Engineer: The target is versicolorin reductase from Sordariomycetes, possibly just one domain of it: MAIDSLSLDGKIAIVTGSGRENGIGAAIAVTLARNGAAVTIHYVSDSVTKRAHAVAQGVRADGGKAAVVQTSIETPEGAQYLVNETLRAFNTDHVDILSTCMTTANLTTKR

The starting nanobody, numbered sequentially along its chain, is: QVQLQESGGGLVQAGGSLRLSCAASGSTFNIHRTGWYRQAPGKQRELLASILVGGSTEYADSVKDRFTISRDNAKNTVYLQINSLKPEDTAVYYCNSRAQVLVEPYLEYWGQGTQVTVSS

The predicted pose of the binder on its target:
Amino acid sequence: MAIDSLSLDGKIAIVTGSGRENGIGAAIAVTLARNGAAVTIHYVSDSVTKRAHAVAQGVRADGGKAAVVQTSIETPEGAQYLVNETLRAFNTDHVDILSTCMTTANLTTKR
Amino acid sequence: QVQLQESGGGLVQAGGSLRLSCAASGSTFNIHRTGWYRQAPGKQRELLASILVGGSTEYADSVKDRFTISRDNAKNTVYLQINSLKPEDTAVYYCNSRAQVLVEPYLEYWGQGTQVTVSS
């Protein structure tokens, strides 16, 4: 029997805003991982930390690879951190897929 | 392994200020999200402020107008400036850093804490 599926095996994906299990980002990350990609779950707010790790745990429980990175991507330093942590987590020199969700939700800083 | 060391605590009069430092060692670059917490006797540890690698900050409402968190990546150090101190700010202050792990939810590193005592 042939498994007729689109394989992303060996591919590395970053999915921004994917820390909420009921969000579009998480759905994308889970789908990519089910097709063989290693996925980075990205989030910003401390309030999302437990949920983001739960999304990653779900990916791992299904046999997939997931990393979790908390950073703001509004600055070059934060964006570079997200890439660097992804490369380190998966021991790779490349990122194949970048999925971003354009949202109107903004991180509010107190200063 | 990352080791965190708080410093800058001490005895201060009400209305005074202190700058707490959280210095990381044992890793060349693994101070990720860093938070400052405090724990008064008989109370639960509470988050006061946090800072991300990119510089974004969050503050507890109880301290947002008096405390400022900042980061010096070259020194692997995070600071908490604590102003207009009140006796109820008396506590042990801890810093915490999170490291990403592939197999576990995440790994947290805690410092040993620095005592802040505010006299009336």
């Amino acid at each position: 029997m042939a498994i007729d599926s689109l394989s992303l095996d060996g591919k590395i994906a970053i999915v921004t805003g994917s820390g909420r299990e009921n969000g579009i980002g998480a759905a994308i990350a889970v789908t990519l991982a089910r097709n063989g990609a290693a996925v980075t779950i990205h989030y910003v707010s401390d309030s999302v930390t437990k949920r983001a790790h739960a999304v990653a745990q779900g990916v791992r429980a299904d046999g997939g690879k997931a990393a979790v990175v908390q950073t703001s991507i509004e600055t070059p330093e934060g964006a570079q951190y997200l890439v660097n942590e992804t490369l380190r987590a998966f021991n790779t020199d490349h990122v194949d897929i970048l999925s971003t969700c354009m949202t109107t939700a903004n991180l509010t800083t107190k200063r | 392994q990352v080791q965190l060391q708080e410093s800058g605590g001490g005895l201060v009069q009400a209305g005074g200020s202190l700058r707490l430092s959280c210095a990381a060692s044992g890793s060349t670059f693994n101070i990720h999200r860093t938070g400052w917490y405090r724990q008064a006797p008989g109370k639960q540890r509470e988050l006061l402020a946090s800072i991300l690698v990119g510089g974004s900050t969050e503050y507890a409402d109880s301290v947002k107008d008096r405390f400022t968190i900042s980061r010096d990546n070259a020194k692997n150090t995070v600071y908490l400036q604590i102003n207009s101190l009140k006796p109820e700010d008396t506590a042990v202050y801890y810093c915490n850093s999170r490291a990403q792990v592939l197999v576990e939810p995440y790994l947290e590193y805690w410092g040993q804490g620095t005592q802040v005592t505010v006299s009336s």

Analyst: Every structure here, and every gain, loss or tie, is a computed estimate rather than a measurement.

Engineer: The first candidate is R33L+Y59F. Nanobody R33, in CDR1, forms a salt bridge with target D46 and rests against Q70, while Y59 in CDR2 has no lasting contact. What happens?

Analyst: It scores far below the starting design, which remains the baseline, our best so far. No reliable binding pose emerges. Leucine cannot pair with an aspartate's charge, a likely cause, though the two swaps aren't separated.

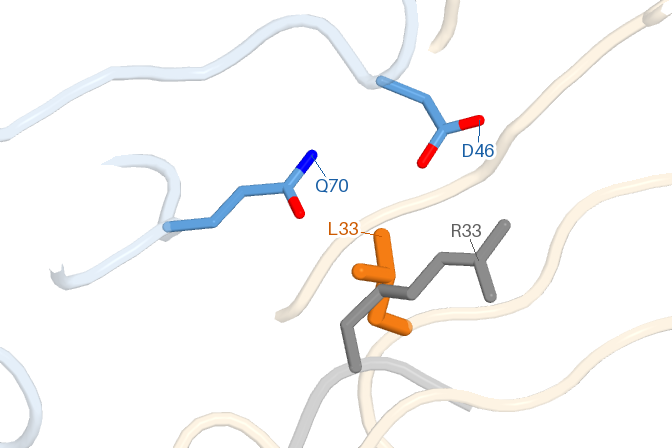
R33L beside target D46 and Q70, with the old side chain gray, the new one orange and target residues blue. These views use one predicted model apiece and draw its polar contacts as dashes; the text counts only contacts that most of the models share.

Engineer: What about Y106R in CDR3? The tyrosine lies against T49 and H53 on a target helix.

Analyst: This underperforms badly in silico, with no trustworthy pose. A long, positively charged side chain may suit that helix face poorly.

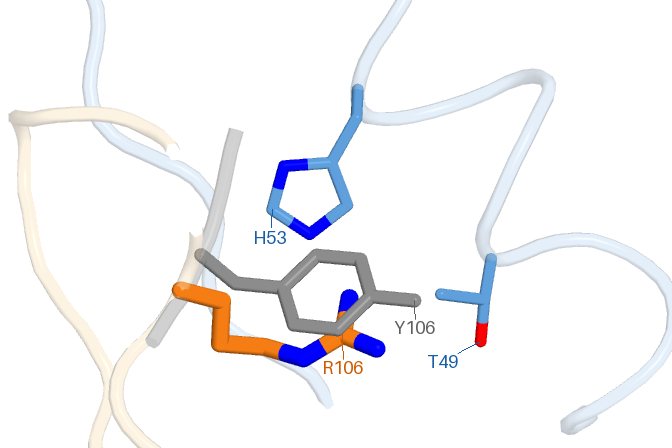
Y106R with target T49 and H53.

Engineer: And Y59R, replacing the CDR2 tyrosine that makes no steady contact?

Analyst: It scores level with the baseline and isn't kept. The arginine finds no partner either, suggesting a tolerant position. Elsewhere, nanobody E104 picks up target H53 and R60, without a net benefit.

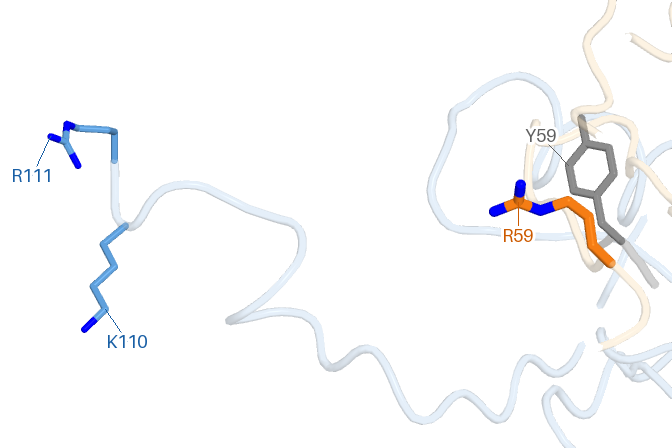
Y59R with target K110 and R111.

Engineer: L52 in CDR2 nestles against target V44, Q70 and T71. How does L52F do?

Analyst: It is predicted to bind much worse, and the model cannot place it confidently. The site may fit leucine too closely to accept a rigid aromatic ring.

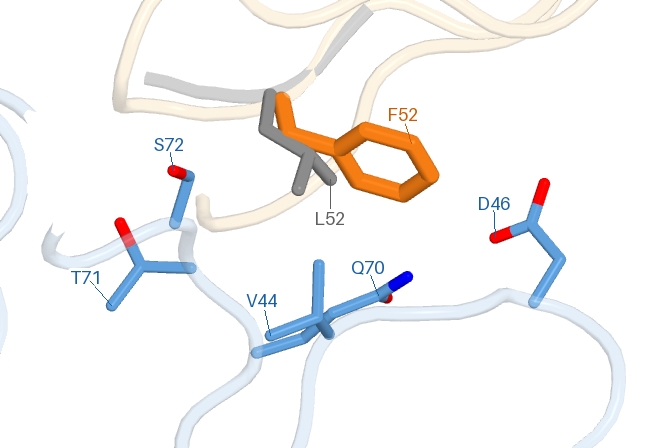
L52F, overlaid on the earlier pose, with target V44, D46, Q70, T71 and S72.

Engineer: Take R33T alone, at the arginine touching target D46 and Q70.

Analyst: It falls far below the baseline and has no dependable pose. This isolates position 33: short, neutral threonine presumably cannot replace arginine's reach and charge.

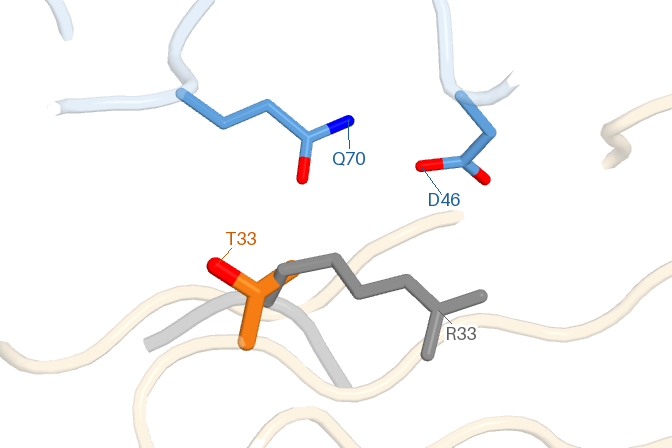
R33T with target D46 and Q70.

Engineer: E58 in CDR2 hydrogen-bonds to target S45 but sits near the like charge of D46. What does E58K do?

Analyst: It underperforms in silico, leaving the pose uncertain. Reversing the charge looks attractive, but the glutamate's bond to S45 may be worth more than any repulsion costs.

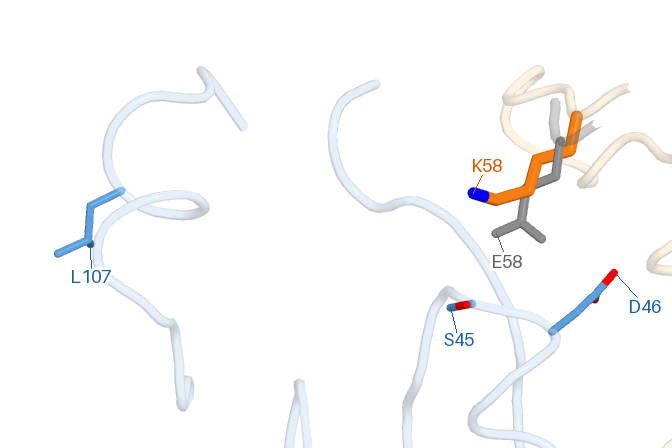
E58K with target S45, D46 and L107.

Engineer: Next is T57L+L102I. T57 in CDR2 has no stable contact. L102 in CDR3 leans on target A67 and F90, and its backbone hydrogen-bonds to R60.

Analyst: The result is roughly a tie, so the baseline stays. L57 makes no lasting contact, and I102 only grazes target R88 and A89. Contacts with target Q70, T49 and V68 also drop away, so the contacts don't explain the tie.

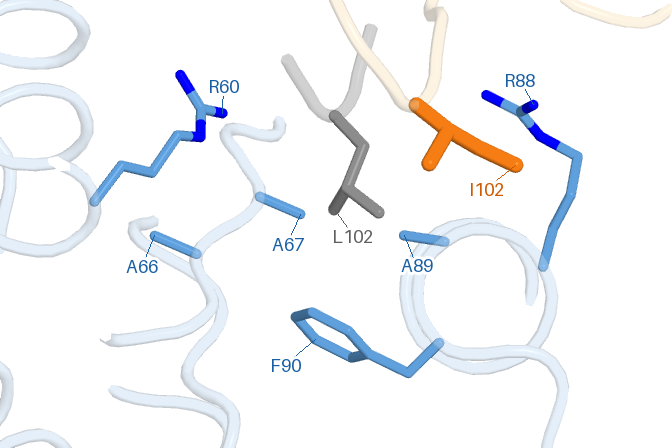
L102I with target R60, A66, A67, R88, A89 and F90.

Engineer: S56 in CDR2 hydrogen-bonds to S72 in a target loop. How about S56G?

Analyst: That outperforms the baseline in silico and replaces it. Glycine merely brushes S72, so the serine's bond appears dispensable. The contacts offer no clear reason for the gain.

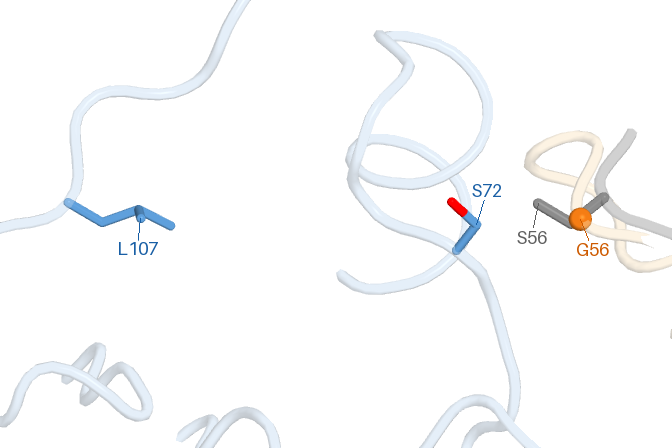
S56G with target S72 and L107.

Engineer: What about R33I, again at the arginine that meets target D46 and Q70?

Analyst: Predicted binding is much worse, with no credible pose. Hydrophobic bulk seems no substitute for the salt bridge.

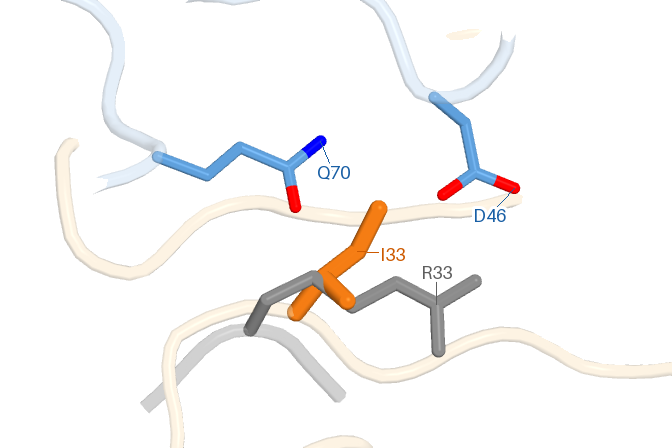
R33I with target D46 and Q70.

Engineer: Consider L52T+Q100F. L52 now contacts target Q70, T71 and S72. Q100 in CDR3 rests on target V68, with a backbone hydrogen bond to R88.

Analyst: The pair scores far below the baseline and yields no convincing pose. Threonine may underfill the leucine's site, or phenylalanine may crowd the target's strand. Either could be responsible.

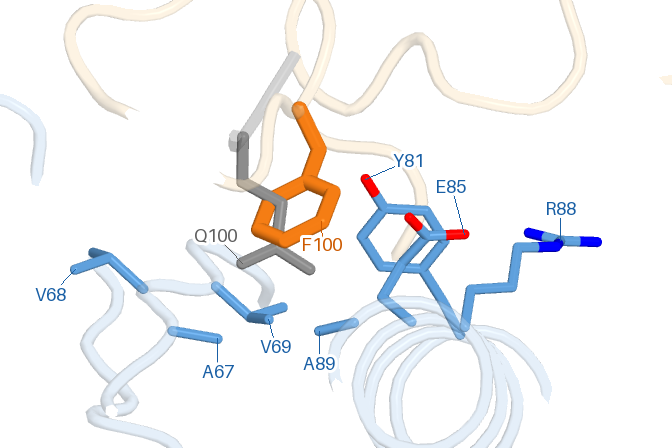
Q100F with target A67, V68, V69, Y81, E85, R88 and A89.

Engineer: G56 only skims target S72. What does G56Y give?

Analyst: It is predicted to bind better and becomes the baseline. The ring settles against target V44 and S72, probably covering loop surface that glycine and serine cannot. Nanobody N30 gains a backbone bond to target Y81 and R33 presses against D46, while CDR3 gives up packing on A89 and T49.

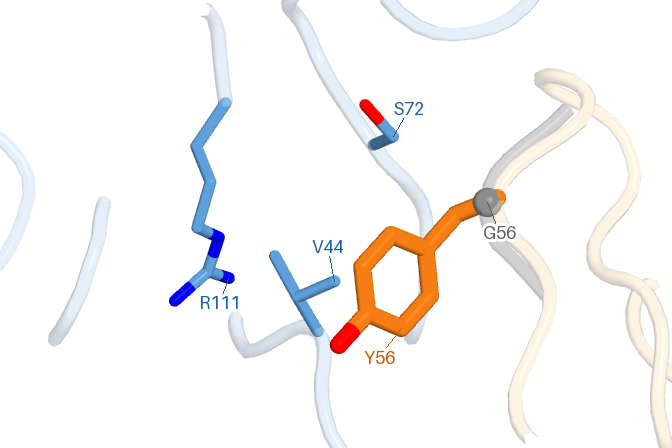
G56Y with target V44, S72 and R111.

Engineer: Then F29V+Y56K? F29 in CDR1 has no steady contact, and Y56 lies on target V44 and S72.

Analyst: This scores below the baseline. V29 stays out of contact, and K56 still touches both residues, but nanobody G54 loses its backbone bond to target T75. Lysine may cover the patch less well than a ring, or valine may give CDR1 less internal support.

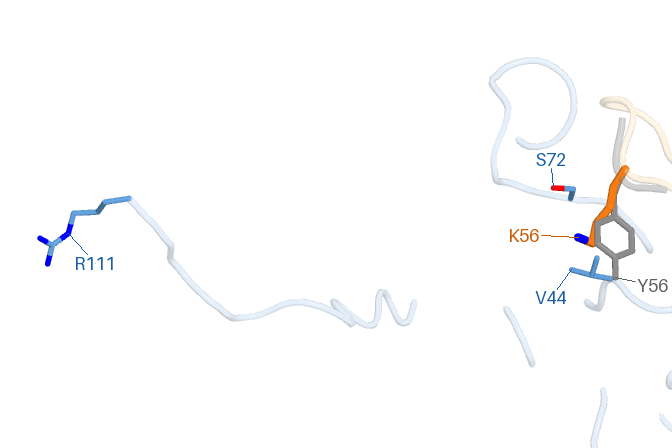
Y56K with target V44, S72 and R111.

Engineer: Now R33G+E58D. R33 packs and pairs with target D46. E58 touches and hydrogen-bonds to S45, and also bonds to the backbone of D46, close to its charge.

Analyst: It underperforms by a wide margin in silico. Neither new residue holds a contact, and the bond from nanobody N30 to target Y81 disappears. Aspartate may be too short, but losing the arginine could account for the drop by itself.

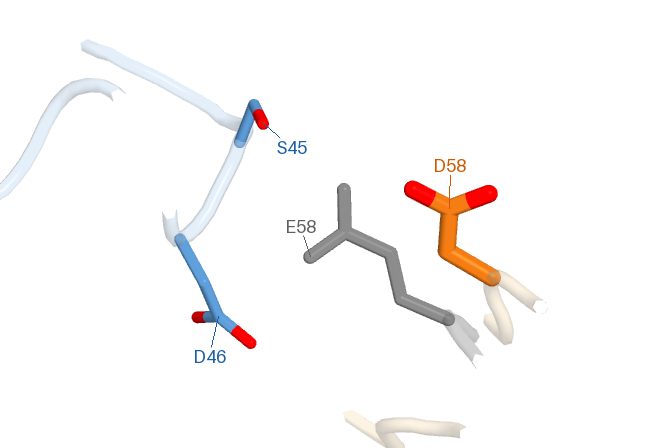
E58D with target S45 and D46.

Engineer: P105 in CDR3 has no consistent contact. What about P105N?

Analyst: The prediction is essentially unchanged, and the swap isn't kept. N105 also stays out of contact. CDR3 gains contacts with target D46, A67 and A89, while CDR1 and CDR2 lose some with Y81, D46 and T75, perhaps an even trade.

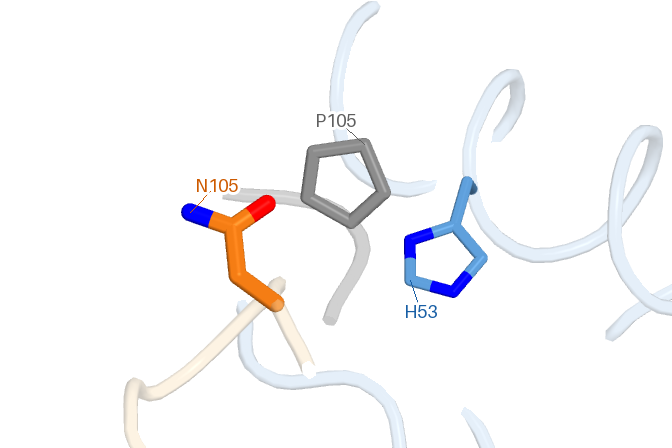
P105N with target H53.

Engineer: And V103L+Y106N, both in CDR3? V103 has no steady partner, and Y106 rests on target H53.

Analyst: Together they score above the baseline and are carried forward. L103 packs against target A67 and A89 and forms a backbone-to-backbone hydrogen bond with V68. Nanobody P105 also reaches V68, while Q100 loses its bond to R88 and N106 has no lasting contact. Better seating along the target's strand is a plausible cause, though neither swap is isolated. Tyrosine 106 is evidently replaceable here, so the earlier drop may reflect arginine itself.

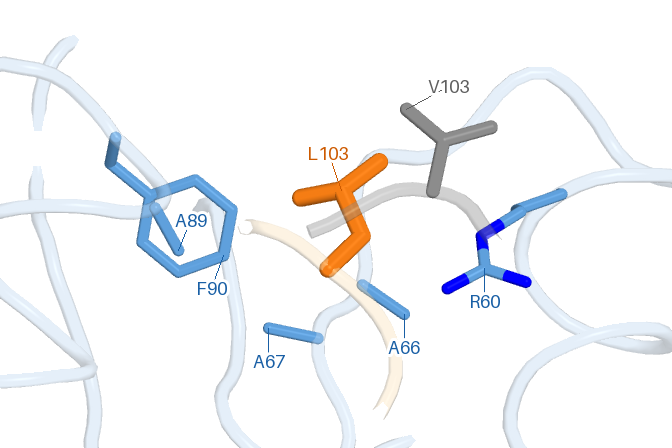
V103L, with the old nanobody overlaid on the new pose, and target R60, A66, A67, A89 and F90.

Engineer: H32 in CDR1 sits against target Q70 and Y81. How does H32N fare?

Analyst: It is predicted to bind far worse. N32 still touches Y81 and bonds to the backbone of Q70, but nanobody L103 and P105 lose contacts with target A67 and V68. The histidine ring may help position CDR3.

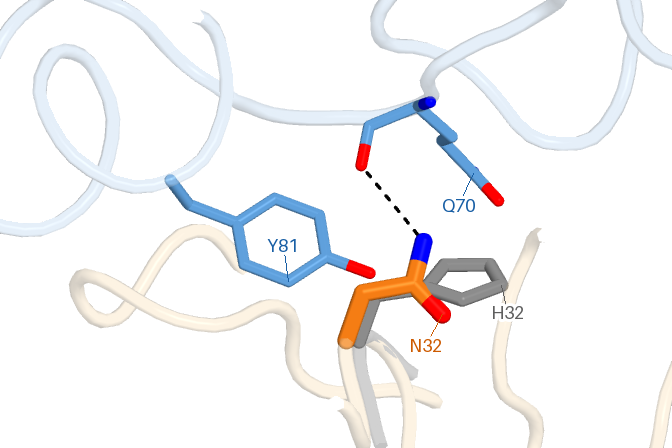
H32N with target Q70 and Y81.

Engineer: What of S50N+G54P in CDR2? S50 hydrogen-bonds to target D46, and the backbone of G54 bonds to T75.

Analyst: The pair outperforms the baseline in silico and takes its place. The pose shifts, with N50 against D46 and P54 against E77 and G78 on a target helix. Framework L47 also meets D46, and nanobody R98 gains a salt bridge to D46 and a hydrogen bond to T49. H32 loses its packing on Q70 and Y81, and R33 its packing on D46. Proline may stiffen the loop while adding contact, but the credit can't be divided.

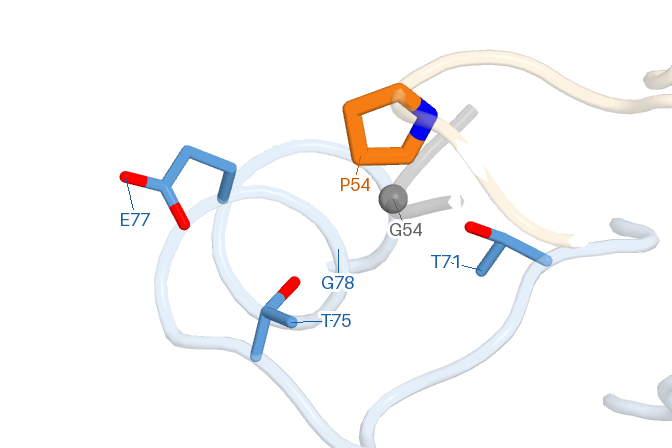
G54P with target T71, T75, E77 and G78.

Engineer: How about V101E+E104N in CDR3? V101 touches target E85, while E104 hydrogen-bonds to H53 and forms a salt bridge with R60.

Analyst: That scores far below the baseline. The pose moves, E101 has no steady contact, and N104 scarcely reaches R60. Nanobody R98 and Q100 lose their bonds to target T49 and Q70, although L52 gains T71 and L102 gains R88. Putting an acid beside E85 and removing the one facing R60 could both hurt.

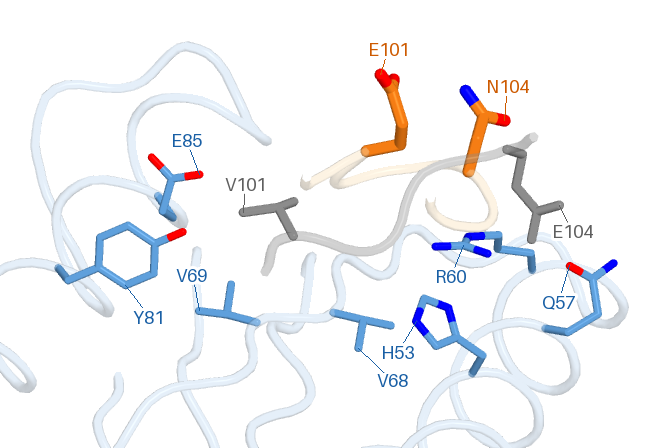
V101E+E104N with target H53, Q57, R60, V68, V69, Y81 and E85.

Engineer: Which design is best overall?

Analyst: It carries S50N+G54P+S56Y+V103L+Y106N, scores far above the start and has a confidently predicted interface: QVQLQESGGGLVQAGGSLRLSCAASGSTFNIHRTGWYRQAPGKQRELLANILVPGYTEYADSVKDRFTISRDNAKNTVYLQINSLKPEDTAVYYCNSRAQVLLEPNLEYWGQGTQVTVSS

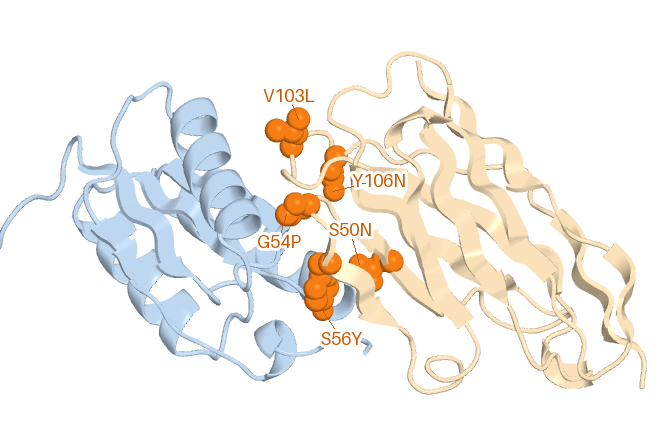
The final complex, with the target pale blue, the nanobody pale orange and side chains that differ from the start as orange spheres.

Engineer: So what does this target want from a binder?

Analyst: The predictions favor surrounding target D46 with positive charge from R33 and R98, plus packing from L47 and N50. In CDR2, they favor leucine at 52 against target Q70, tyrosine at 56 over V44 and S72, and glutamate at 58 bonding to S45. Compact, nonpolar V53 and P54 meet the target helix carrying E77, G78 and Y81.

In CDR3, Q100 and L102 make backbone hydrogen bonds to the target's strand at Q70 and V68, with the leucine also packing on Y43 and T49. The favored design keeps neutral V101 beside target E85 and acidic E104 facing H53 and R60.

The predictions argue against removing arginine 33, or using phenylalanine at 52, lysine at 58, arginine at 106, or glutamate at 101 together with asparagine at 104. They also favor keeping H32, even though it has no steady contact in the final pose.